# Substitutions in a nanobody against a MoaD/ThiS family protein

Target, a MoaD/ThiS family protein from Sphingomonadaceae: MTEVQIELCGRLADQLGRQISAVVPDRGLAVEGLLATLSTTFPPLEVPIASGRIKVCVNDEIVSQDYVVQPQDEVALFPPVSGG

Starting binder, a 125-residue nanobody (VHH): DVQLVESGGGLVQPGGSLRLSCAASGRTVSTLGMGWFRQAPGKAREFVVAITPLGFTADAVSLEGRFTISRDNAKNTVYLQINSLRPEDTAVYYCASGNLGPYVIPHSEKFYDYWGQGTLVTVSS

The predicted pose of the binder on its target:
Amino acid sequence: MTEVQIELCGRLADQLGRQISAVVPDRGLAVEGLLATLSTTFPPLEVPIASGRIKVCVNDEIVSQDYVVQPQDEVALFPPVSGG
Amino acid sequence: DVQLVESGGGLVQPGGSLRLSCAASGRTVSTLGMGWFRQAPGKAREFVVAITPLGFTADAVSLEGRFTISRDNAKNTVYLQINSLRPEDTAVYYCASGNLGPYVIPHSEKFYDYWGQGTLVTVSS
Repeated sequence: MTEVQIELCGRLADQLGRQISAVVPDRGLAVEGLLATLSTTFPPLEVPIASGRIKVCVNDEIVSQDYVVQPQDEVALFPPVSGG
Repeated sequence: DVQLVESGGGLVQPGGSLRLSCAASGRTVSTLGMGWFRQAPGKAREFVVAITPLGFTADAVSLEGRFTISRDNAKNTVYLQINSLRPEDTAVYYCASGNLGPYVIPHSEKFYDYWGQGTLVTVSS
């Protein structure tokens, strides 16, 4: 298990702070698993994650839920765009 | 209800090392997320390092690995080891705890519910 630092952007940062750390297996963790862990930890993320509206960037590229995050990856989460 | 008491602060020389202690009561430290924050004069309090209930740790990258948290469950105490001290490390150091998940450490102080009084570390130059 090792640490991955995750940047939270936009209104996610307003709700949860700009940075969190997540512990992942040394072999990596799929984005889907990372999002499930965050949803369990932070109730405000439960609905956005379940609806598939959170964008995940790894090393400045948007990735799918099948992407396996590695310990050295730079991860950022972006909130859904909502109409007011 | 958790009470946290920091100790071990003081005046140290640059390049030195210091170990701070945080004695907890009310709950067992192995069931809590525990962390250290610091506040330099005139600045916001900032995240230093924390440990999850399962024993996983994360530190602020800007601190270059000079700060290490450890836990002694038998003494219900967490420690902050500070190495290679610099004048910019001068701050009040706070122990904090929260109901953190086993695999996630928030860096924002809003997720830490209980705080000690702080202990001052002064690094003279």

The site combined a target strand around Q19 to V23, a neighbouring patch formed by L16, L38, T41 and F42, and the N-terminal residues M1, E3 and Q5. In the binder's CDR3, Y103, I105 and H107 paired backbone to backbone with target V23, S21 and Q19, while V104 and F111 rested on the patch. CDR2 lay against the target's N-terminal segment.

All structures and outcomes here were computed, and none was confirmed by experiment. Numbering is sequential along each chain and follows no antibody scheme. Every substitution was made in the binder, starting from the running best.

1. Swapped into the running best, Y103L left predicted binding about the same. In CDR3, Y103 had lain against target M1 and V23. Leucine gave up M1 but kept both the packing and the backbone hydrogen bond with V23, which suggested that the aromatic ring was dispensable. The starting design remained the running best.

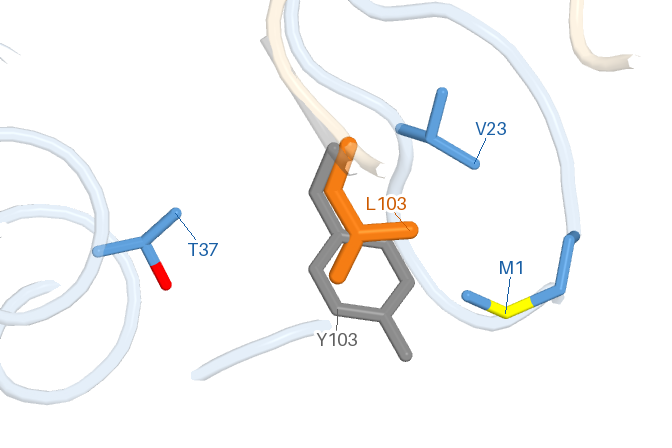
Y103L beside target M1, V23 and T37, with the old side chain in gray, the new one in orange and target residues in blue. Here and below, any dashes link polar atoms that lie close in one sampled model; the description keeps to bonds found in a majority of the models.

2. The V104Q variant was predicted to bind the target far worse. V104, in CDR3, had nestled against target L38, T41 and F42, and with glutamine the binder could not be placed reliably. Burying an amide in this largely nonpolar patch probably cost hydrogen bonds to water without replacing them.

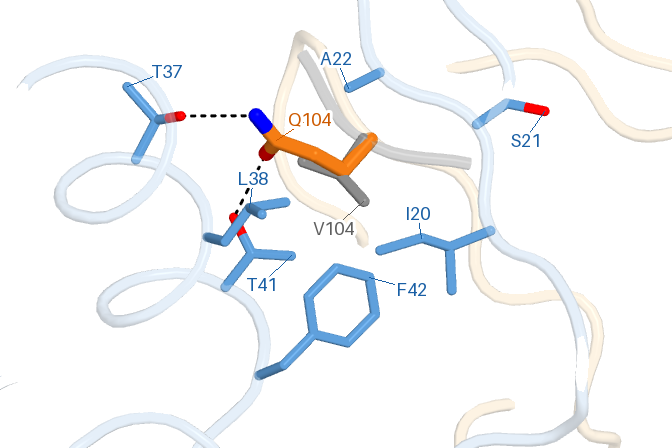
V104Q with target A22, T37, L38, T41 and F42.

3. When T57Y/P106M/S108D went into the binder, predicted affinity fell. Position 57 in CDR2 still only grazed target E3. In CDR3, M106 settled against target L16, I20 and F42, and D108 against G17, where the old residues had made only glancing contact. However, binder V104 lost target L38, binder F111 lost F42, and binder H107 lost its backbone bond to Q19. The new packing may have displaced more useful contacts, though no single substitution could be blamed.

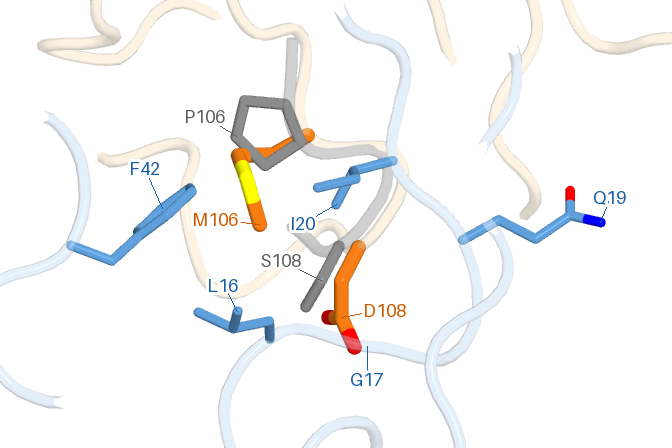
P106M and S108D with target L16, G17, Q19, I20 and F42.

4. V104K was a large loss for predicted binding. Valine's fit against target L38, T41 and F42 gave way to a complex too uncertain to read. A long, charged side chain is costly to remove from water, so this result, like that for glutamine, pointed to a need for a nonpolar residue at 104.

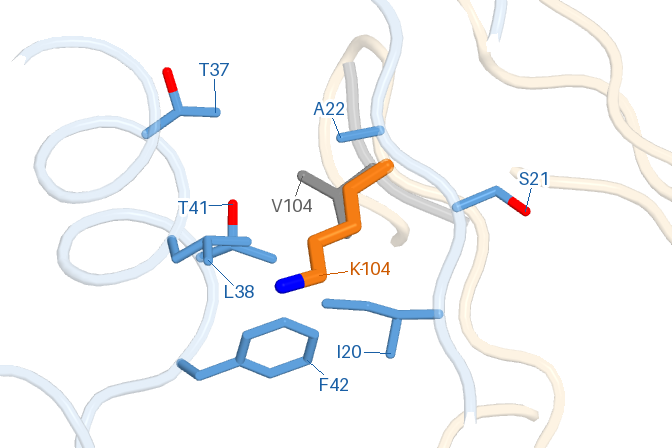
V104K laid onto the earlier design's pose, near target A22, L38, T41 and F42.

5. With the binder carrying F56L/V104Q/F111D, its computed affinity fell sharply. F56 in CDR2 had covered target M1 and V23, while V104 and F111 had both met target F42. No dependable binding mode emerged. V104Q had been very damaging alone, and an aspartate facing target L16 and F42 plausibly added to the harm. The effect of F56L could not be separated.

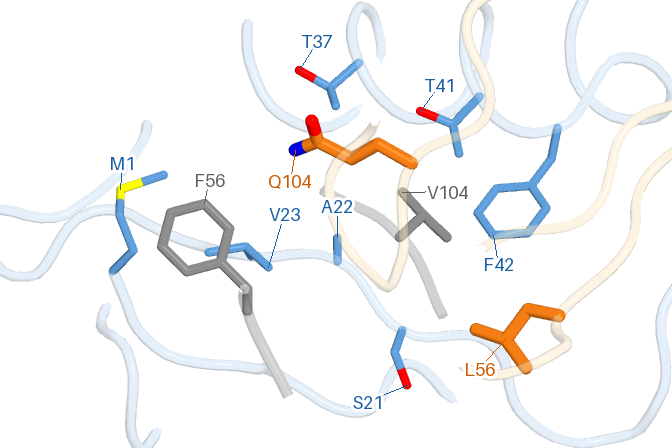
V104Q and F56L with target M1, V23, T41 and F42.

6. Computed binding placed F56H/Y103L/V104I/H107K far below the running best. The original residues had spanned the site from target M1 to F42, with H107 lying on Q19 and I20 and hydrogen bonding to S21. The variant's position on the target was unresolved, so contacts offered no explanation. Y103L had been tolerated alone, which directed suspicion to the other substitutions or their combination.

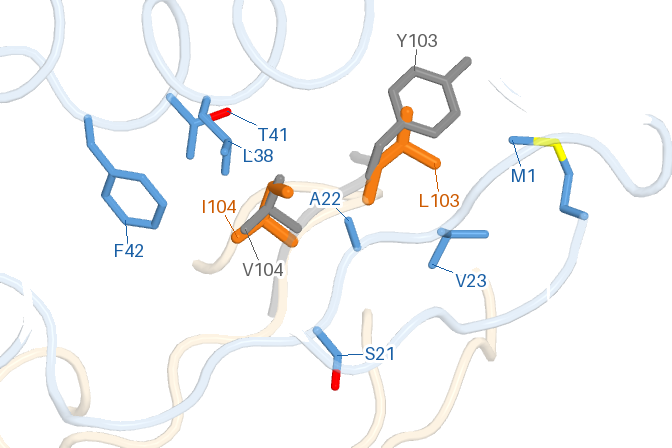
V104I and Y103L with target M1, A22, V23, L38 and F42.

7. Introduced into the running best, D59T/I105E/K110T/F111Y severely impaired predicted binding. D59 in CDR2 had sat near the like-charged target E3. In CDR3, I105 had paired with target S21, K110 had bonded to the backbone of D14 and Q15, and F111 had covered L16 and F42. Any relief of charge repulsion was apparently outweighed, but without a trustworthy complex the cause stayed open.

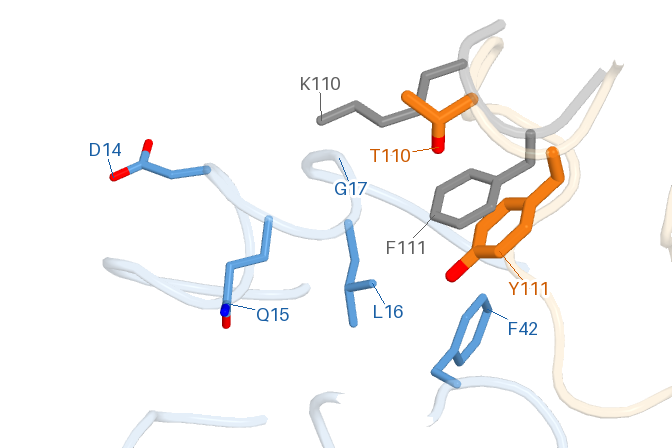
F111Y and K110T laid onto the earlier design's pose, near target D14, Q15, L16 and F42.

8. The Y103I variant bound the target worse in the prediction. Isoleucine kept the backbone bond and packing with target V23 and exchanged M1 for T37. Leucine had also lost M1 without penalty, so that loss was an unlikely cause. Isoleucine's branching next to the backbone may have fitted less well here.

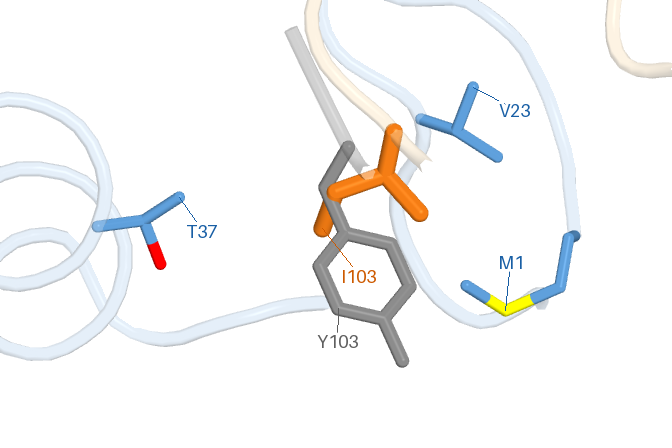
Y103I with target M1, V23 and T37.

9. When I105L was put into the binder, modelled affinity dropped. Both residues at this CDR3 position met the target through the same backbone hydrogen bond to S21, so the contacts did not explain the drop. Isoleucine generally favors an extended backbone more than leucine does, which may have helped at this point in the loop.

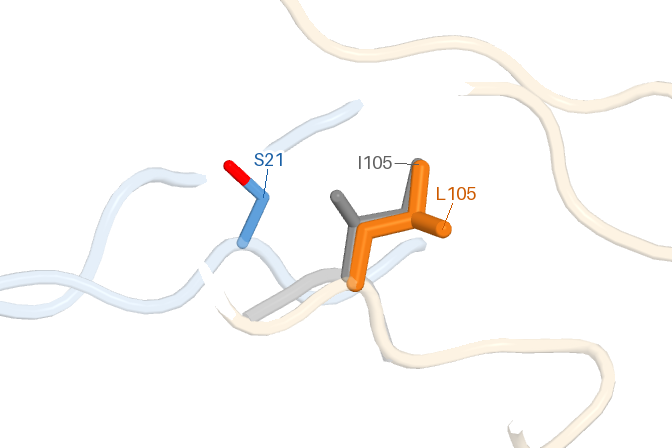
I105L with target S21.

10. V104I was a gain for predicted binding. Isoleucine retained valine's contacts with target L38, T41 and F42 and also reached A22 and T37. Its extra carbon probably filled spare room while keeping the patch nonpolar, which glutamine and lysine could not do. This variant became the running best.

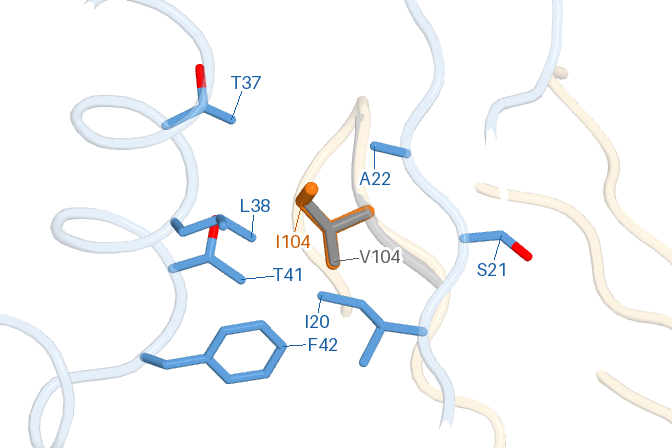
V104I with target A22, T37, L38, T41 and F42.

11. Once the binder carried F56Y/G98N/H107F, its expected affinity fell steeply. F56 had rested on target M1 and V23, and G98 in CDR3 had made no lasting contact. Phenylalanine at 107 could not supply histidine's side-chain hydrogen bond to target S21. That was one plausible cause, but the variant gave no reliable structure in which to check it.

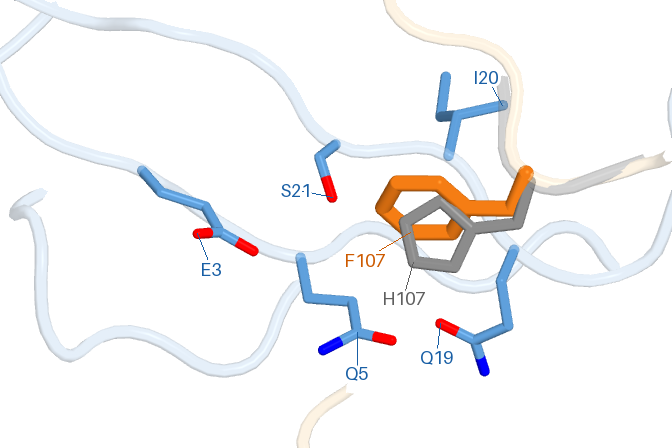
H107F laid onto the earlier design's pose, near target Q5, Q19, I20 and S21.

12. The prediction placed G98N/P106G/F111L above the running best. L111 kept phenylalanine's contacts with target L16 and F42, while neither N98 nor G106 touched the target consistently. Elsewhere, binder L100 gained packing on target T41 and F42, and binder D59 no longer sat close to E3. Binder H107 lost its backbone bond to Q19, and K110 its bond to Q15. Replacing a rigid proline with glycine may have let CDR3 resettle on the patch, although no substitution was tested alone. All three were carried forward.

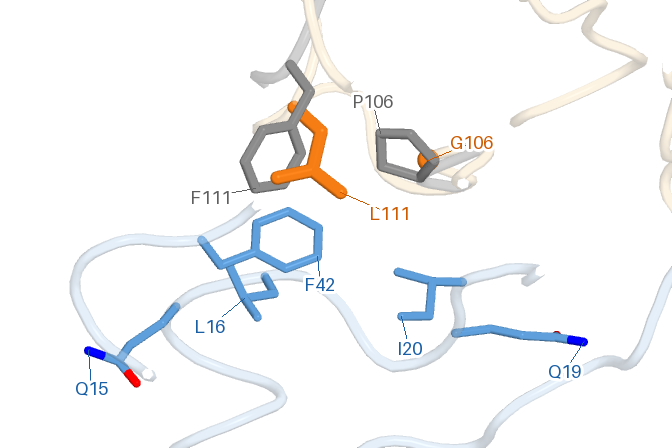
F111L and P106G with target Q15, L16, Q19, I20 and F42.

13. Swapped into the running best, T52N/F56I/Y103L/E109D boosted predicted binding. In CDR2, N52 began to brush target V23, and I56 kept V23 while trading M1 for E3. L103 held its backbone bond to V23 but leaned on T37 instead of M1 and V23. Position 109 still had no stable contact. Target Q5 regained a backbone hydrogen bond with binder D59 and picked up packing from binder H107. The benefit may have come from this broader adjustment, since Y103L alone had been neutral earlier. The variant became the running best.

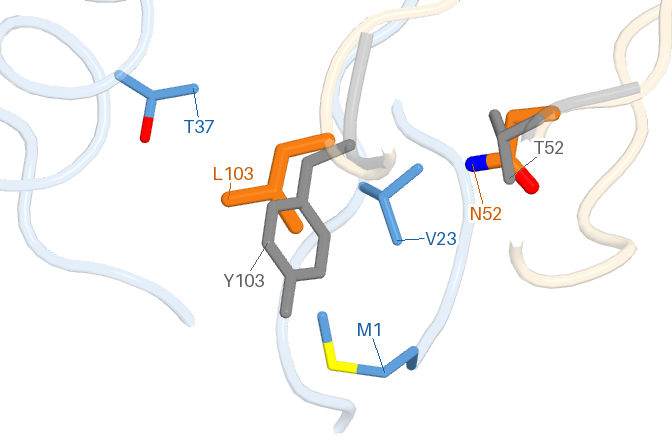
Y103L and T52N with target M1, V23 and T37.

14. L100F/I104S/L111S was a heavy loss for modelled binding. All three original CDR3 residues had converged on target F42, with L100 and I104 also on T41 and L111 on L16. The variant found no convincing placement. Small, polar serines probably stripped away much of this hydrophobic cover, and the part played by F100 remained unknown.

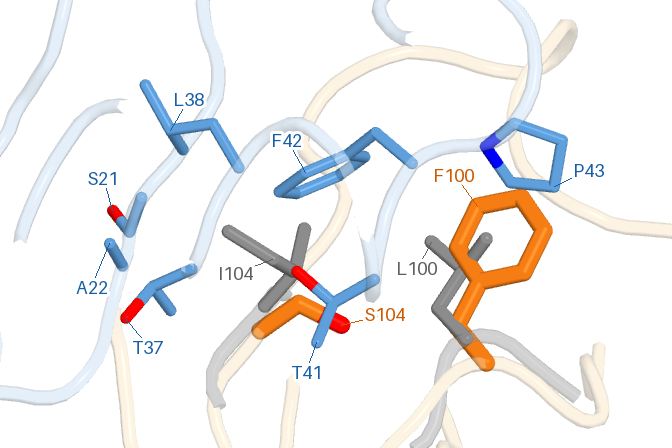
I104S and L100F with target A22, T37, L38, T41 and F42.

15. With T57A in the binder, predicted affinity held about steady. Alanine, like threonine, only skimmed target E3, while neighbouring binder I56 shifted from E3 to M1. The threonine side chain therefore seemed to contribute little. The substitution was not kept.

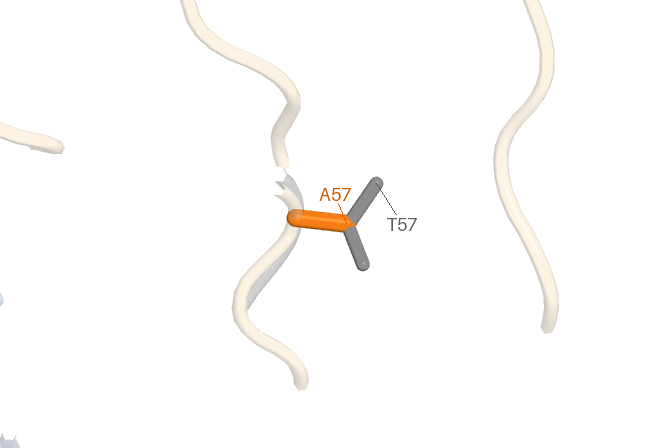
T57A, with no target residue near enough to be drawn.

16. Modelled against the target, L103Y/H107F/L111T came out far below the running best. Y103 kept the backbone bond to target V23 and moved from T37 to M1. F107 still lay on target Q19 and I20 but lacked histidine's hydrogen bonds to Q19 and S21 and its contact with Q5. T111 reached target L16 but no longer F42. Binder A58 and D59 also let go of E3 and Q5. Lost polar bonds and thinner packing were both plausible causes.

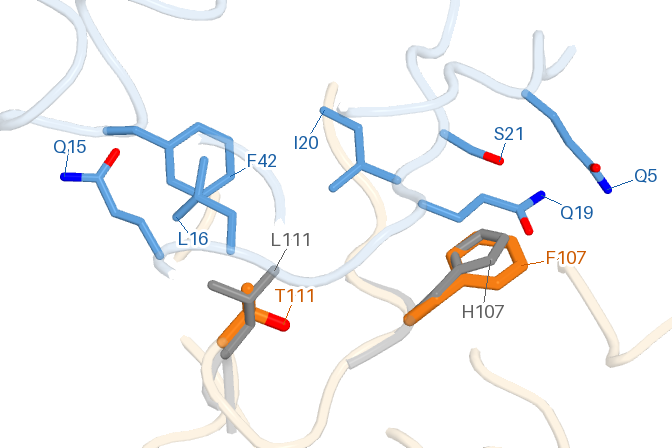
H107F and L111T with target Q5, L16, Q19, S21 and F42.

17. When T57N/P102W/K110H entered the binder, computed affinity declined. Position 57 stayed at the fringe of target E3, and W102 in CDR3 lay on M1 where proline had grazed V23. K110 had bonded to the backbone of target A13 and D14, whereas H110 bonded to that of Q15 and rested on Q15 and L16. Lysine's flexible, charged tip may have suited this helical backbone better, but the bulky tryptophan could also have been responsible.

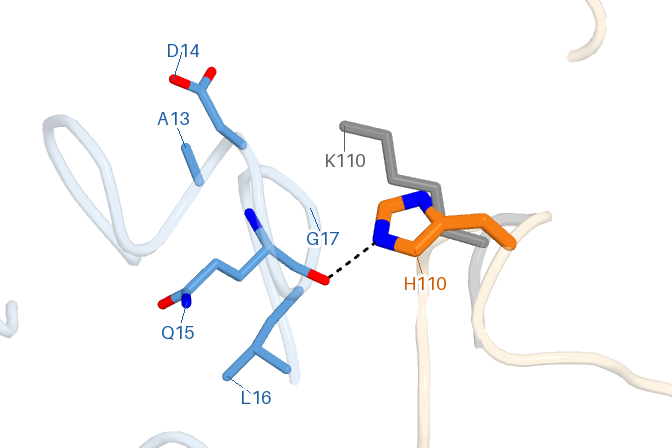
K110H with target A13, D14, Q15 and L16.

18. T57E/L100E/L103F/I105V was a major loss for predicted binding. L100 had covered target T41 and F42, L103 had met T37 and V23, and I105 had paired with S21. The new arrangement could not be determined with confidence. Glutamate at 100 would have brought charge to the hydrophobic patch, and glutamate at 57 might have repelled target E3, but neither effect was isolated.

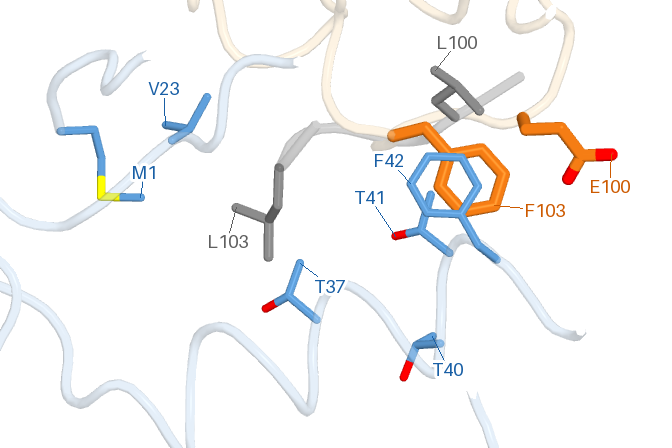
L103F and L100E laid onto the earlier design's pose, near target V23, T37, T41 and F42.

The best design overall was variant 13, which carried T52N/F56I/G98N/Y103L/V104I/P106G/E109D/F111L and was predicted to bind far better than the starting nanobody.

Final sequence: DVQLVESGGGLVQPGGSLRLSCAASGRTVSTLGMGWFRQAPGKAREFVVAINPLGITADAVSLEGRFTISRDNAKNTVYLQINSLRPEDTAVYYCASNNLGPLIIGHSDKLYDYWGQGTLVTVSS

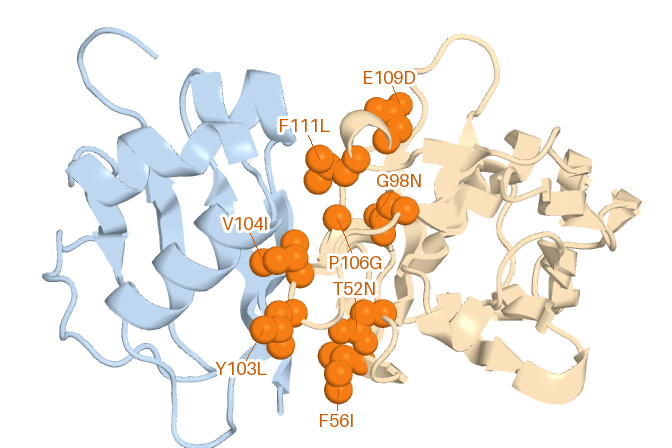
The whole final complex, with the target in pale blue, the binder in pale orange and side chains that differ from the start as orange spheres.

The predictions favored a binder whose CDR3 paired its backbone with target S21 and V23 and surrounded target F42 with aliphatic side chains at 100, 104 and 111. The evidence was clearest at binder position 104, where isoleucine improved on valine, and glutamine or lysine was far worse. Along the paired strand, leucine or tyrosine was preferred to isoleucine at 103, and isoleucine to leucine at 105.

On the less direct evidence of combined substitutions, the predictions favored histidine at 107 for hydrogen bonds to target Q19 and S21, and lysine at 110 for the backbone around target D14. Glycine at 106 and isoleucine at 56 each accompanied a gain, and CDR2 supported the interface at target E3, Q5 and V23. The changes to avoid were polar or charged residues facing the F42 patch, loss of side-chain hydrogen bonding at 107, and added bulk that came at the expense of existing contacts.